# A nanobody against the helical face of DhaM

The site on DhaM, the phosphoryl donor subunit of dihydroxyacetone kinase from *Macrococcus armenti*, poses a problem of mixed chemistry. Its helices display aliphatic and aromatic side chains among acids and amides, so a binder has to cover greasy surface without stranding polar groups away from water. Nothing here is measured: all structures and binding outcomes are computational predictions.

Target sequence: MEILIVSHSEDVAKGTKVLLEQMAKDVVVKTTGGINGEIGTSIDDIIEMFDSVEGEAICFYDIGSSKMNIEMALEMNDYSNIHIAHYPVLEGAFLASVESILGKNTDEIFESLAQNFKEKIK

Starting nanobody (VHH): QVQLQESGGGLVQPGGSLRLSCIASGRIDSSFFFGWFRQVPGKERTFVSGIMVSNGTTYYVNSVKGRFTISRDRAKNTVYLQMNSLKPEDTAVYYCAAVDFSEAVLYWGQGTQVTVSS

The predicted pose of the binder on its target:
Amino acid sequence: MEILIVSHSEDVAKGTKVLLEQMAKDVVVKTTGGINGEIGTSIDDIIEMFDSVEGEAICFYDIGSSKMNIEMALEMNDYSNIHIAHYPVLEGAFLASVESILGKNTDEIFESLAQNFKEKIK
Amino acid sequence: QVQLQESGGGLVQPGGSLRLSCIASGRIDSSFFFGWFRQVPGKERTFVSGIMVSNGTTYYVNSVKGRFTISRDRAKNTVYLQMNSLKPEDTAVYYCAAVDFSEAVLYWGQGTQVTVSS
């Protein structure tokens, strides 16, 4: 199980990854965010990250423009192994990381996310 | 700023019980997660149990499930780990950790030694 984080801010994405790794060292966390040190997301970087995933992944995003680029990436390629979570990035990715090290699968993790957090408005 | 202080460790025989306490100084709100980790010398620190402050949901690794109970006393700003049916493999330094999701900050206590031996 891999955790993917797409953020309009490179610093937010990397900071979230560092925090997750200190709490759940056995979980693979991949991040993308920012464009040349500025705010934004790159669909090419998202595709590169998605192509690197081995097995199943849960992808978190911060805001609507990141979500739009994720949706475009999903339309361009078949990523049936990448599950998009519409929940708070840091809290959601942290919970998913903890439950992944406890051996839960993606369906069980999404059940827990729904029980603990409000779903974002699509 | 949050500071964490563990207590309650000690020497206990197999099958015995201990209660660890972690007193948090500072403001704790619903954006926090508290965890217990343990470390055997020469190995990485590993997750044991945790509690989500927002809704009280608890988490346990399989090796301690049914034997350990995490709980929180809001009035005392204290997180507890009740450890029952202790085994020699539970011997470790136990660390309290707090994650502040709103600030993206992780806090660690200094650790308390638990030794399970005849």

Numbering is sequential along each chain and follows no antibody scheme. At the start, binder Phe33, Val99 and Phe101 gather around target Phe94, while framework Phe37 and Phe47 reach target Met23 and Val98, respectively. Each design is built on, and compared with, the best so far, called the reference.

## The CDR3 edge

Design 1 makes L106A in CDR3, where the leucine rests against target Gln22. Swapping in alanine is predicted to give a stronger binder. Ala106 only grazes target Leu19 and Gln22, while binder Trp108 gains a hydrogen bond to Gln22. The smaller side chain may give that amide room to meet a polar partner. L106A enters the reference.

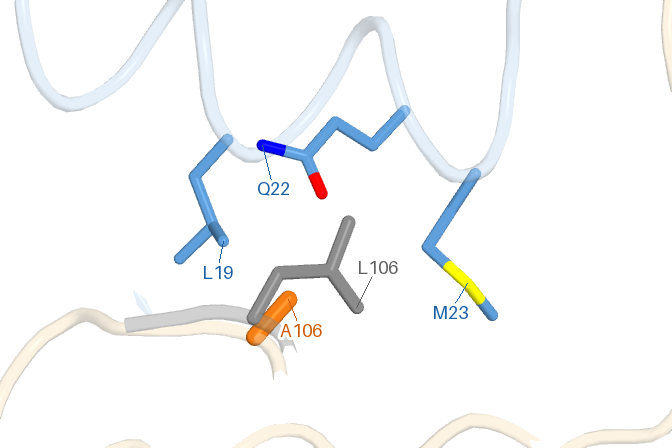
L106A beside target Leu19, Gln22 and Met23, with the old side chain in gray, the new in orange and target residues in blue. Only one of the repeated predictions is pictured each time, with dashes for its possible hydrogen bonds; only those that persist from model to model count as bonds in the text.

## CDR2 and the central aromatic patch

Design 2 is M52L/Y59D, both in CDR2. Met52 brushes target Leu95 and Asn116, and Tyr59 lies across target Leu95, Val98, Glu99 and Leu102. With this pair, the complex is expected to be far less stable. No reliable binding geometry emerges. Aspartate plausibly gives up hydrophobic cover while bringing negative charge near Glu99, though its effect is not isolated.

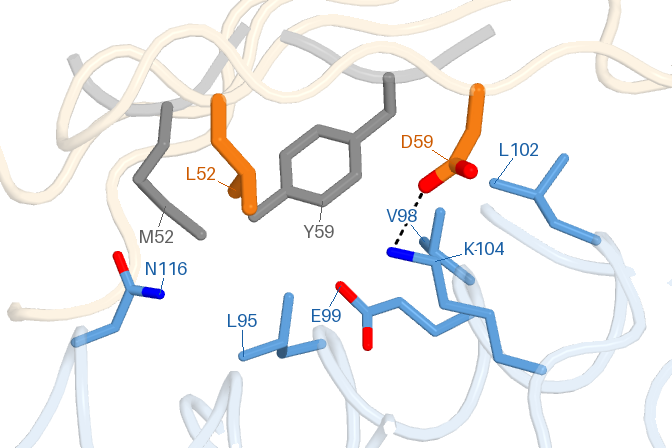
M52L/Y59D among target Leu95, Val98, Glu99, Leu102 and Asn116.

Design 3 is N55T/T57S/Y59K. Asn55 hydrogen-bonds to target Asn116, Thr57 skims that residue, and Tyr59 covers the target helix around Val98. Under these substitutions, predicted affinity goes down. Thr55 keeps the hydrogen bond and adds packing, Ser57 stays peripheral, and binder Met52 reaches target Phe117. Lys59 forms a salt bridge with target Glu99 but leaves Leu95, suggesting that a charge pair may not repay the loss of the ring.

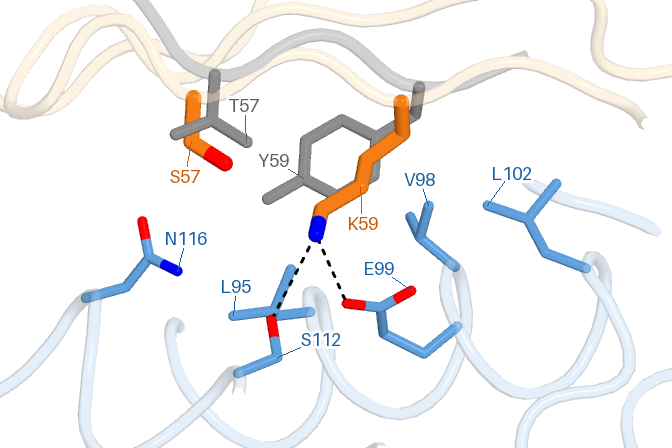
T57S/Y59K near target Leu95, Glu99, Leu102 and Asn116.

Design 4 is F33Y/M52V/F101Y. Phe33 in CDR1 meets target Phe94, Met52 makes only light contact, and Phe101 in CDR3 sits against target Leu90, Glu91 and Phe94. Predicted verdict: a severely impaired binder. The nanobody cannot be placed with confidence, so contacts offer no explanation. Burying a new hydroxyl without a partner is one possible cost.

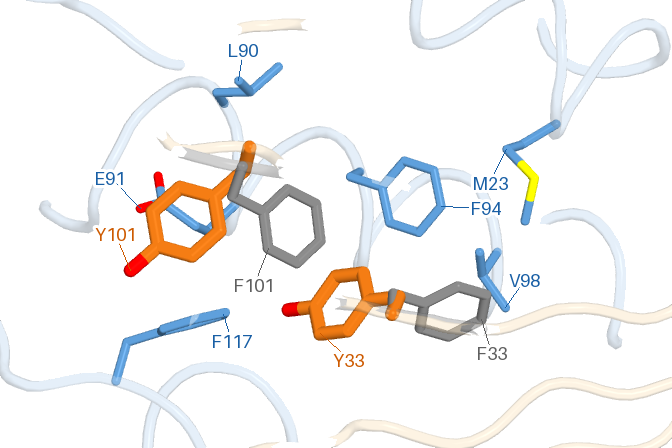
F33Y/F101Y, with the variant laid onto the earlier design's pose, near target Met23, Leu90, Glu91 and Phe94.

Design 5, M52I/Y59W/F101Y, replaces the methionine near target Leu95, the tyrosine over target Val98 and the phenylalanine on target Leu90. These swaps are predicted to leave a much weaker binder. Again the pose is uncertain. F101Y and a β-branched residue at 52 are both shared with design 4, so either could contribute, as could the bulky tryptophan.

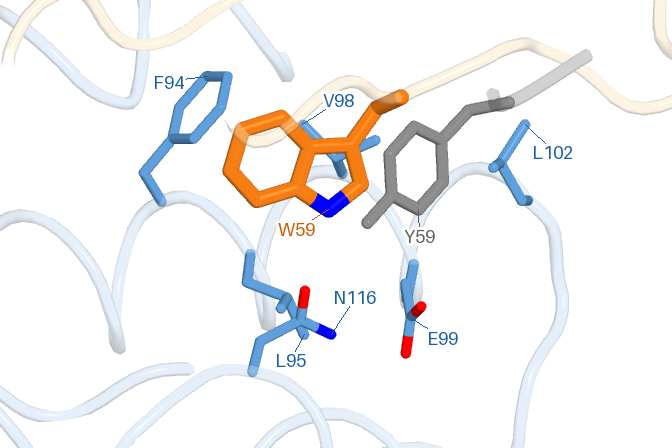
Y59W among target Leu95, Val98, Glu99 and Leu102.

Design 6 is M52F/N55T. Met52 is in marginal contact with target Leu95 and Asn116, and Asn55 hydrogen-bonds to the latter. Once the binder acquires both substitutions, the modelled complex is more stable. Phe52 presses against target Phe94 and Leu95, and Thr55 adds packing to its bond with Asn116. Binder Thr57 gains a hydrogen bond to Asn116, and Tyr59 gains one to target Glu99 while releasing Leu95. The new ring probably fills hydrophobic space that methionine leaves open, but the two effects are not separated. Both substitutions carry forward.

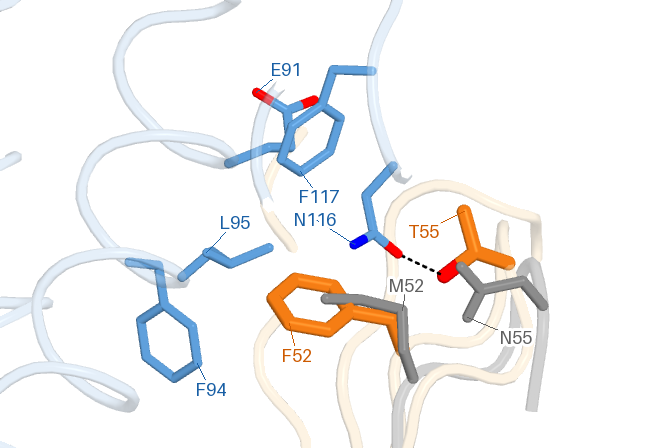
M52F/N55T beside target Phe94, Leu95 and Asn116.

## The Asn116 rim of the target and its neighbouring helices

Design 7 is T55N/A104L. Thr55 both bonds to and leans on target Asn116, while Ala104 in CDR3 just reaches target Leu19 and Leu90. Under this pair, computed affinity falls sharply. Asn55 hydrogen-bonds to Asn116, including its backbone, but loses the packing. Leu104 settles on target Gly15 and Leu90, and binder Phe47 leaves target Leu102. These mixed changes do not readily explain so large a drop.

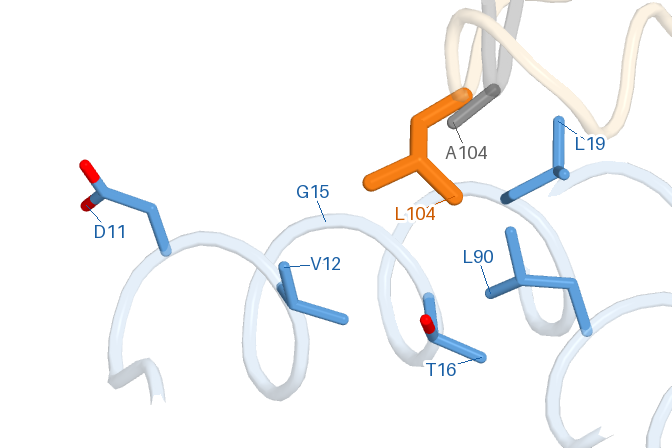
A104L near target Val12, Gly15, Leu19 and Leu90.

Design 8 is F52Y/Y59G. Phe52 covers target Phe94 and Leu95, and Tyr59 spans target Val98, Glu99 and Leu102. The computed verdict is a greatly impaired binder, with no dependable pose. Glycine removes an entire contacting side chain and may loosen the backbone, while the hydroxyl at 52 may suit its nonpolar neighbours poorly.

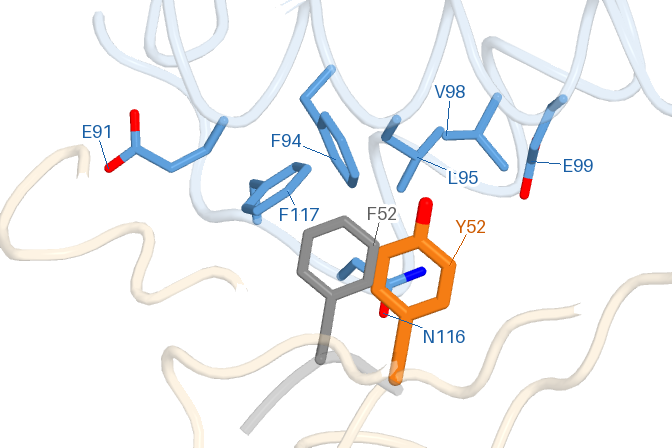
F52Y near target Glu91, Phe94, Leu95 and Phe117.

Design 9 makes T57L alone, replacing a threonine that hydrogen-bonds to target Asn116. Swapping in leucine is expected to weaken binding. Leu57 makes only glancing contact with target Leu95 and Asn116, so the likely cost is a lost hydrogen bond with little packing in return.

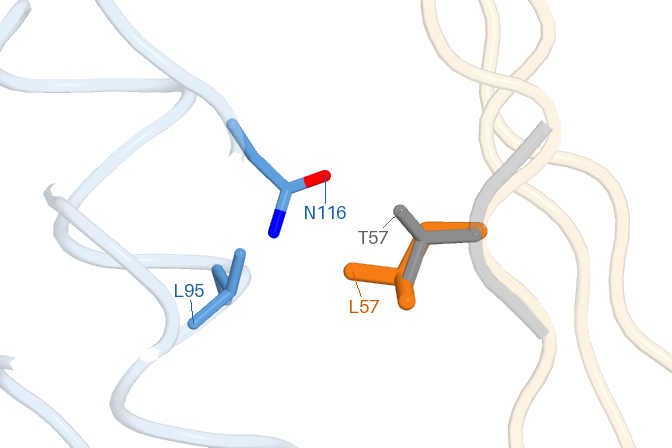
T57L beside target Leu95 and Asn116.

Design 10 is F33M/Y59F. Phe33 touches target Phe94, and Tyr59 hydrogen-bonds to target Glu99 while lying along its helix. Assuming both substitutions, the predicted complex is far less stable. Met33 retains Phe94, but Phe59 now meets target Phe94, Leu95, Asn116 and Phe117. Binder Val99 loses Phe94, and Trp108 loses its bond to target Gln22. The tyrosine hydroxyl may help locate the ring, though M33 could share responsibility for the rearrangement.

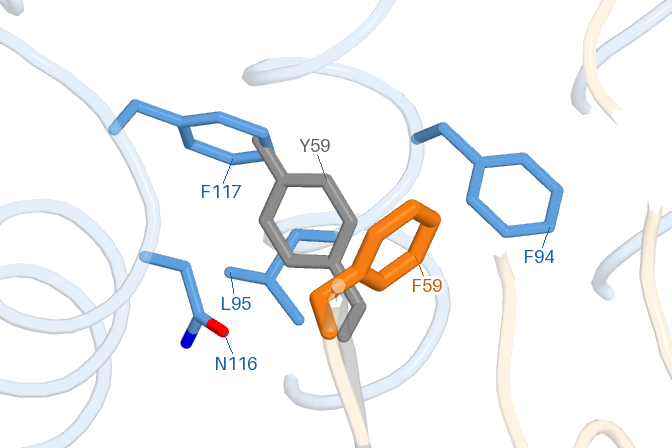
Y59F, with the old binder laid onto the new pose, among target Phe94, Leu95, Asn116 and Phe117.

Design 11 is T55L/A104G. Thr55 engages target Asn116, and Ala104 lightly touches target Leu19 and Leu90. Under these substitutions, predicted affinity holds about steady, and the reference is kept. Leu55 lies against Asn116 without a hydrogen bond, and Gly104 remains marginal. Read alongside design 7, this hints that packing matters more than hydrogen bonding at 55.

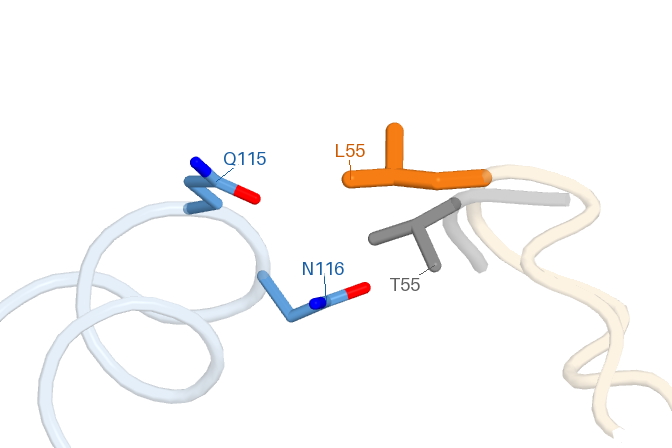
T55L beside target Gln115 and Asn116.

## CDR1, CDR3 and the surface around target Phe94

Design 12 is F52L/F101I/A106G. Both phenylalanines contact target Phe94, while Ala106 grazes target Leu19 and Gln22. Predicted verdict: a strongly impaired binder. Leu52 trades Phe94 and Leu95 for target Asn116, whereas Ile101 keeps the old ring's partners. Gly106 has no lasting contact, and binder Trp108 loses its bond to Gln22. Reduced aromatic cover of the central patch is a plausible cause.

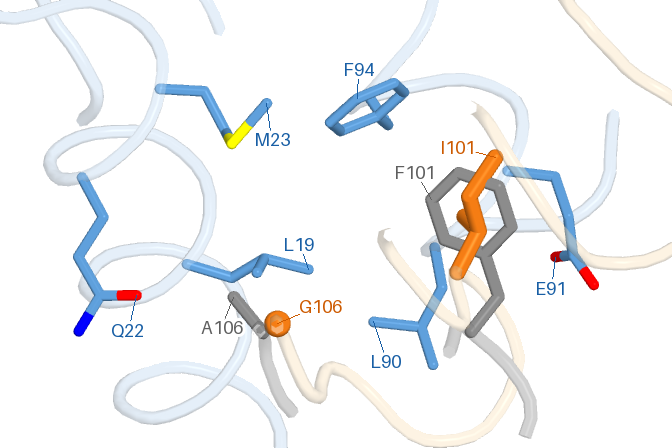
F101I/A106G near target Leu19, Gln22, Leu90, Glu91 and Phe94.

Design 13 is S31I/F33Y/A104L. Ser31 in CDR1 has no persistent target contact, Phe33 meets target Phe94, and Ala104 skims target Leu19 and Leu90. Swapping in all three is predicted to strengthen binding. Tyr33 adds target Met23, Leu104 covers target Gly15 and Leu90, and Ile31 remains unengaged. Binder Phe32 gains Phe94 and Phe101 gains Leu19, although Phe47 leaves target Val98 and the Trp108 bond to target Gln22 is lost. Broader hydrophobic cover may outweigh those losses. F33Y and A104L each also occur in a much poorer design, so the credit belongs to the combination, which becomes the reference.

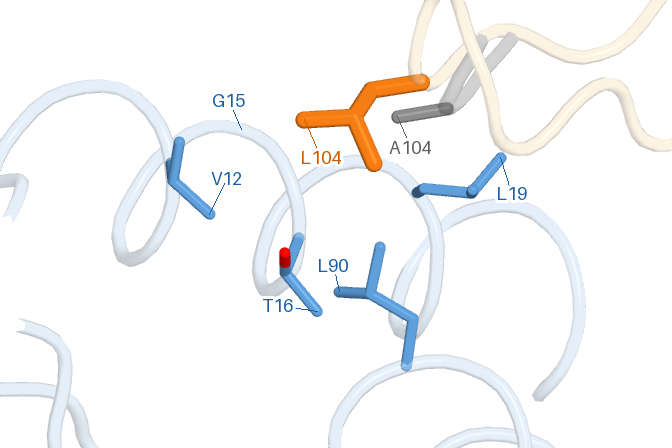
A104L among target Val12, Gly15, Thr16, Leu19 and Leu90.

Design 14 is Y33V/Y59V. Tyr33 bridges target Met23 and Phe94, and Tyr59 covers target Val98, Glu99 and Leu102. With both valines, the modelled complex is far less stable. The pose shifts, Val33 loses steady contact, and Val59 meets target Asn116 instead. Binder Phe32 and Phe52 also lose packing. Valine is probably too short to span the surfaces these rings cover.

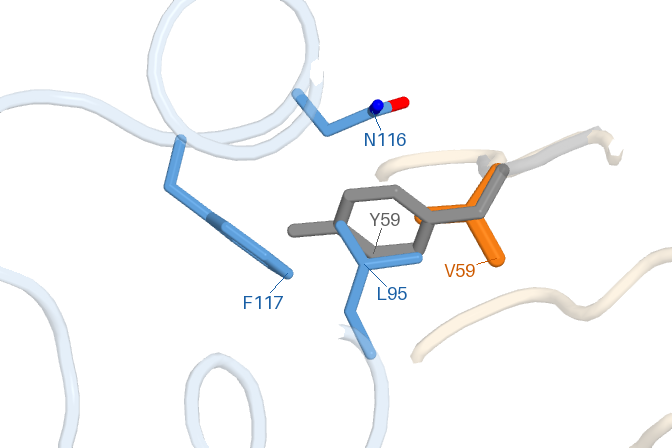
Y59V, with the old binder laid onto the new pose, near target Leu95, Asn116 and Phe117.

Design 15 makes Y33W alone, at the ring touching target Met23 and Phe94. Under Y33W, predicted affinity goes down. Trp33 keeps both partners, so the contacts do not explain the loss; the larger indole may simply fit less comfortably.

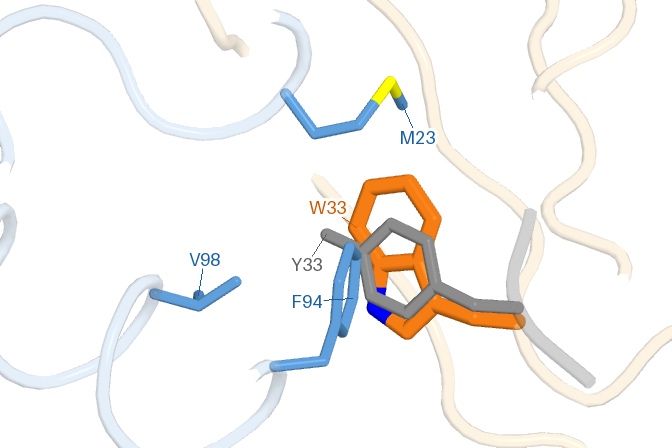
Y33W beside target Met23, Phe94 and Val98.

Design 16 is Y33W/Y59F/L104I. Tyr33 rests on target Met23 and Phe94, Tyr59 bonds to target Glu99, and Leu104 covers target Gly15 and Leu90. The computed verdict is an impaired binder. Trp33 keeps its partners, Phe59 stays on the helix without the hydrogen bond, and Ile104 exchanges Gly15 for target Leu19. Because Y33W is unfavorable alone, the cost of the other substitutions is unclear.

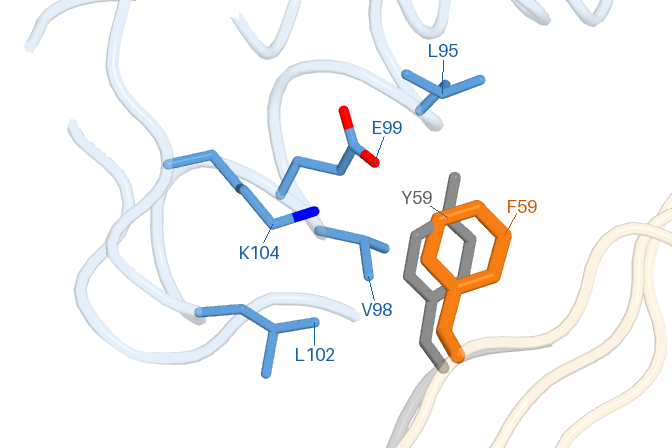
Y59F over target Leu95, Val98, Glu99 and Leu102.

Design 17 is F32E/Y59K/F101I. Phe32 contacts target Phe94, Tyr59 spans target Val98, Glu99 and Leu102, and Phe101 meets target Leu19, Leu90 and Glu91. These swaps are expected to leave a far weaker binder. Glu32 sits near the like-charged Glu91, Lys59 forms a salt bridge with Glu99 but loses Leu102, and Ile101 trades Leu19 for Phe94. Charge repulsion and lost aromatic surface probably both contribute.

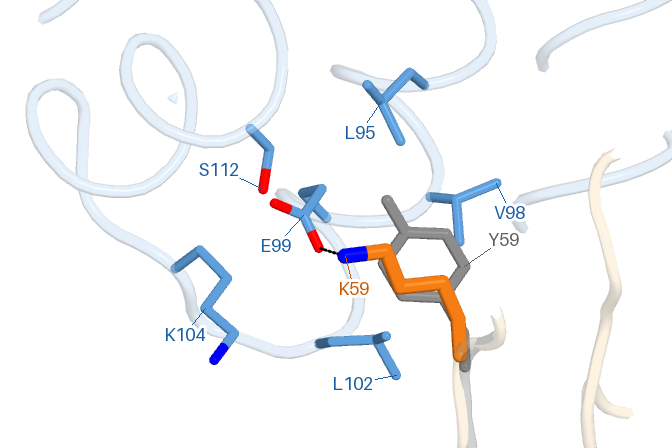
Y59K near target Val98, Glu99 and Leu102.

## The whole interface

The best design is design 13, which carries S31I/F33Y/M52F/N55T/A104L/L106A relative to the start. It is predicted to bind far better than the starting nanobody, and its interface is modelled with confidence.

Final sequence: QVQLQESGGGLVQPGGSLRLSCIASGRIDSIFYFGWFRQVPGKERTFVSGIFVSTGTTYYVNSVKGRFTISRDRAKNTVYLQMNSLKPEDTAVYYCAAVDFSELVAYWGQGTQVTVSS

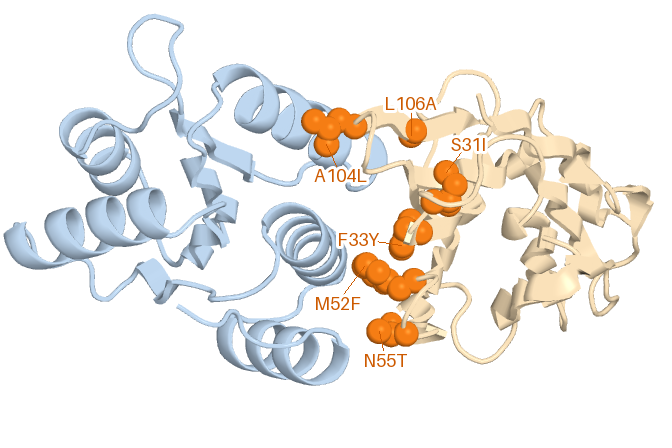
The final complex, with the target in pale blue, the binder in pale orange and side chains that differ from the start as orange spheres.

The predictions favor aromatic cover of the target's hydrophobic centre. Binder Phe32, Tyr33 and Phe52 join Val99 around target Phe94, and framework Phe37 and Trp108 help cover target Met23. In CDR3, they favor phenylalanine at 101 against target Leu19 and Leu90, and a small alanine at 106. Leucine at 104 reaches target Gly15, though its support comes only in combination with S31I/F33Y.

At the polar margins, the favored residues are tyrosine at 59, which combines helix packing with a hydrogen bond to target Glu99, and threonine at 57, which bonds to target Asn116. Position 55 appears to suit a side chain that packs against Asn116, whether threonine or leucine.

Single substitutions argue against tryptophan at 33 and leucine at 57. Combined substitutions argue, less directly, against an acid at 32 near target Glu91 and against shrinking the central rings to aliphatic groups. Every design that replaces binder Tyr59 or Phe101 is predicted to bind more weakly, even with a new salt bridge, although neither position is ever changed alone.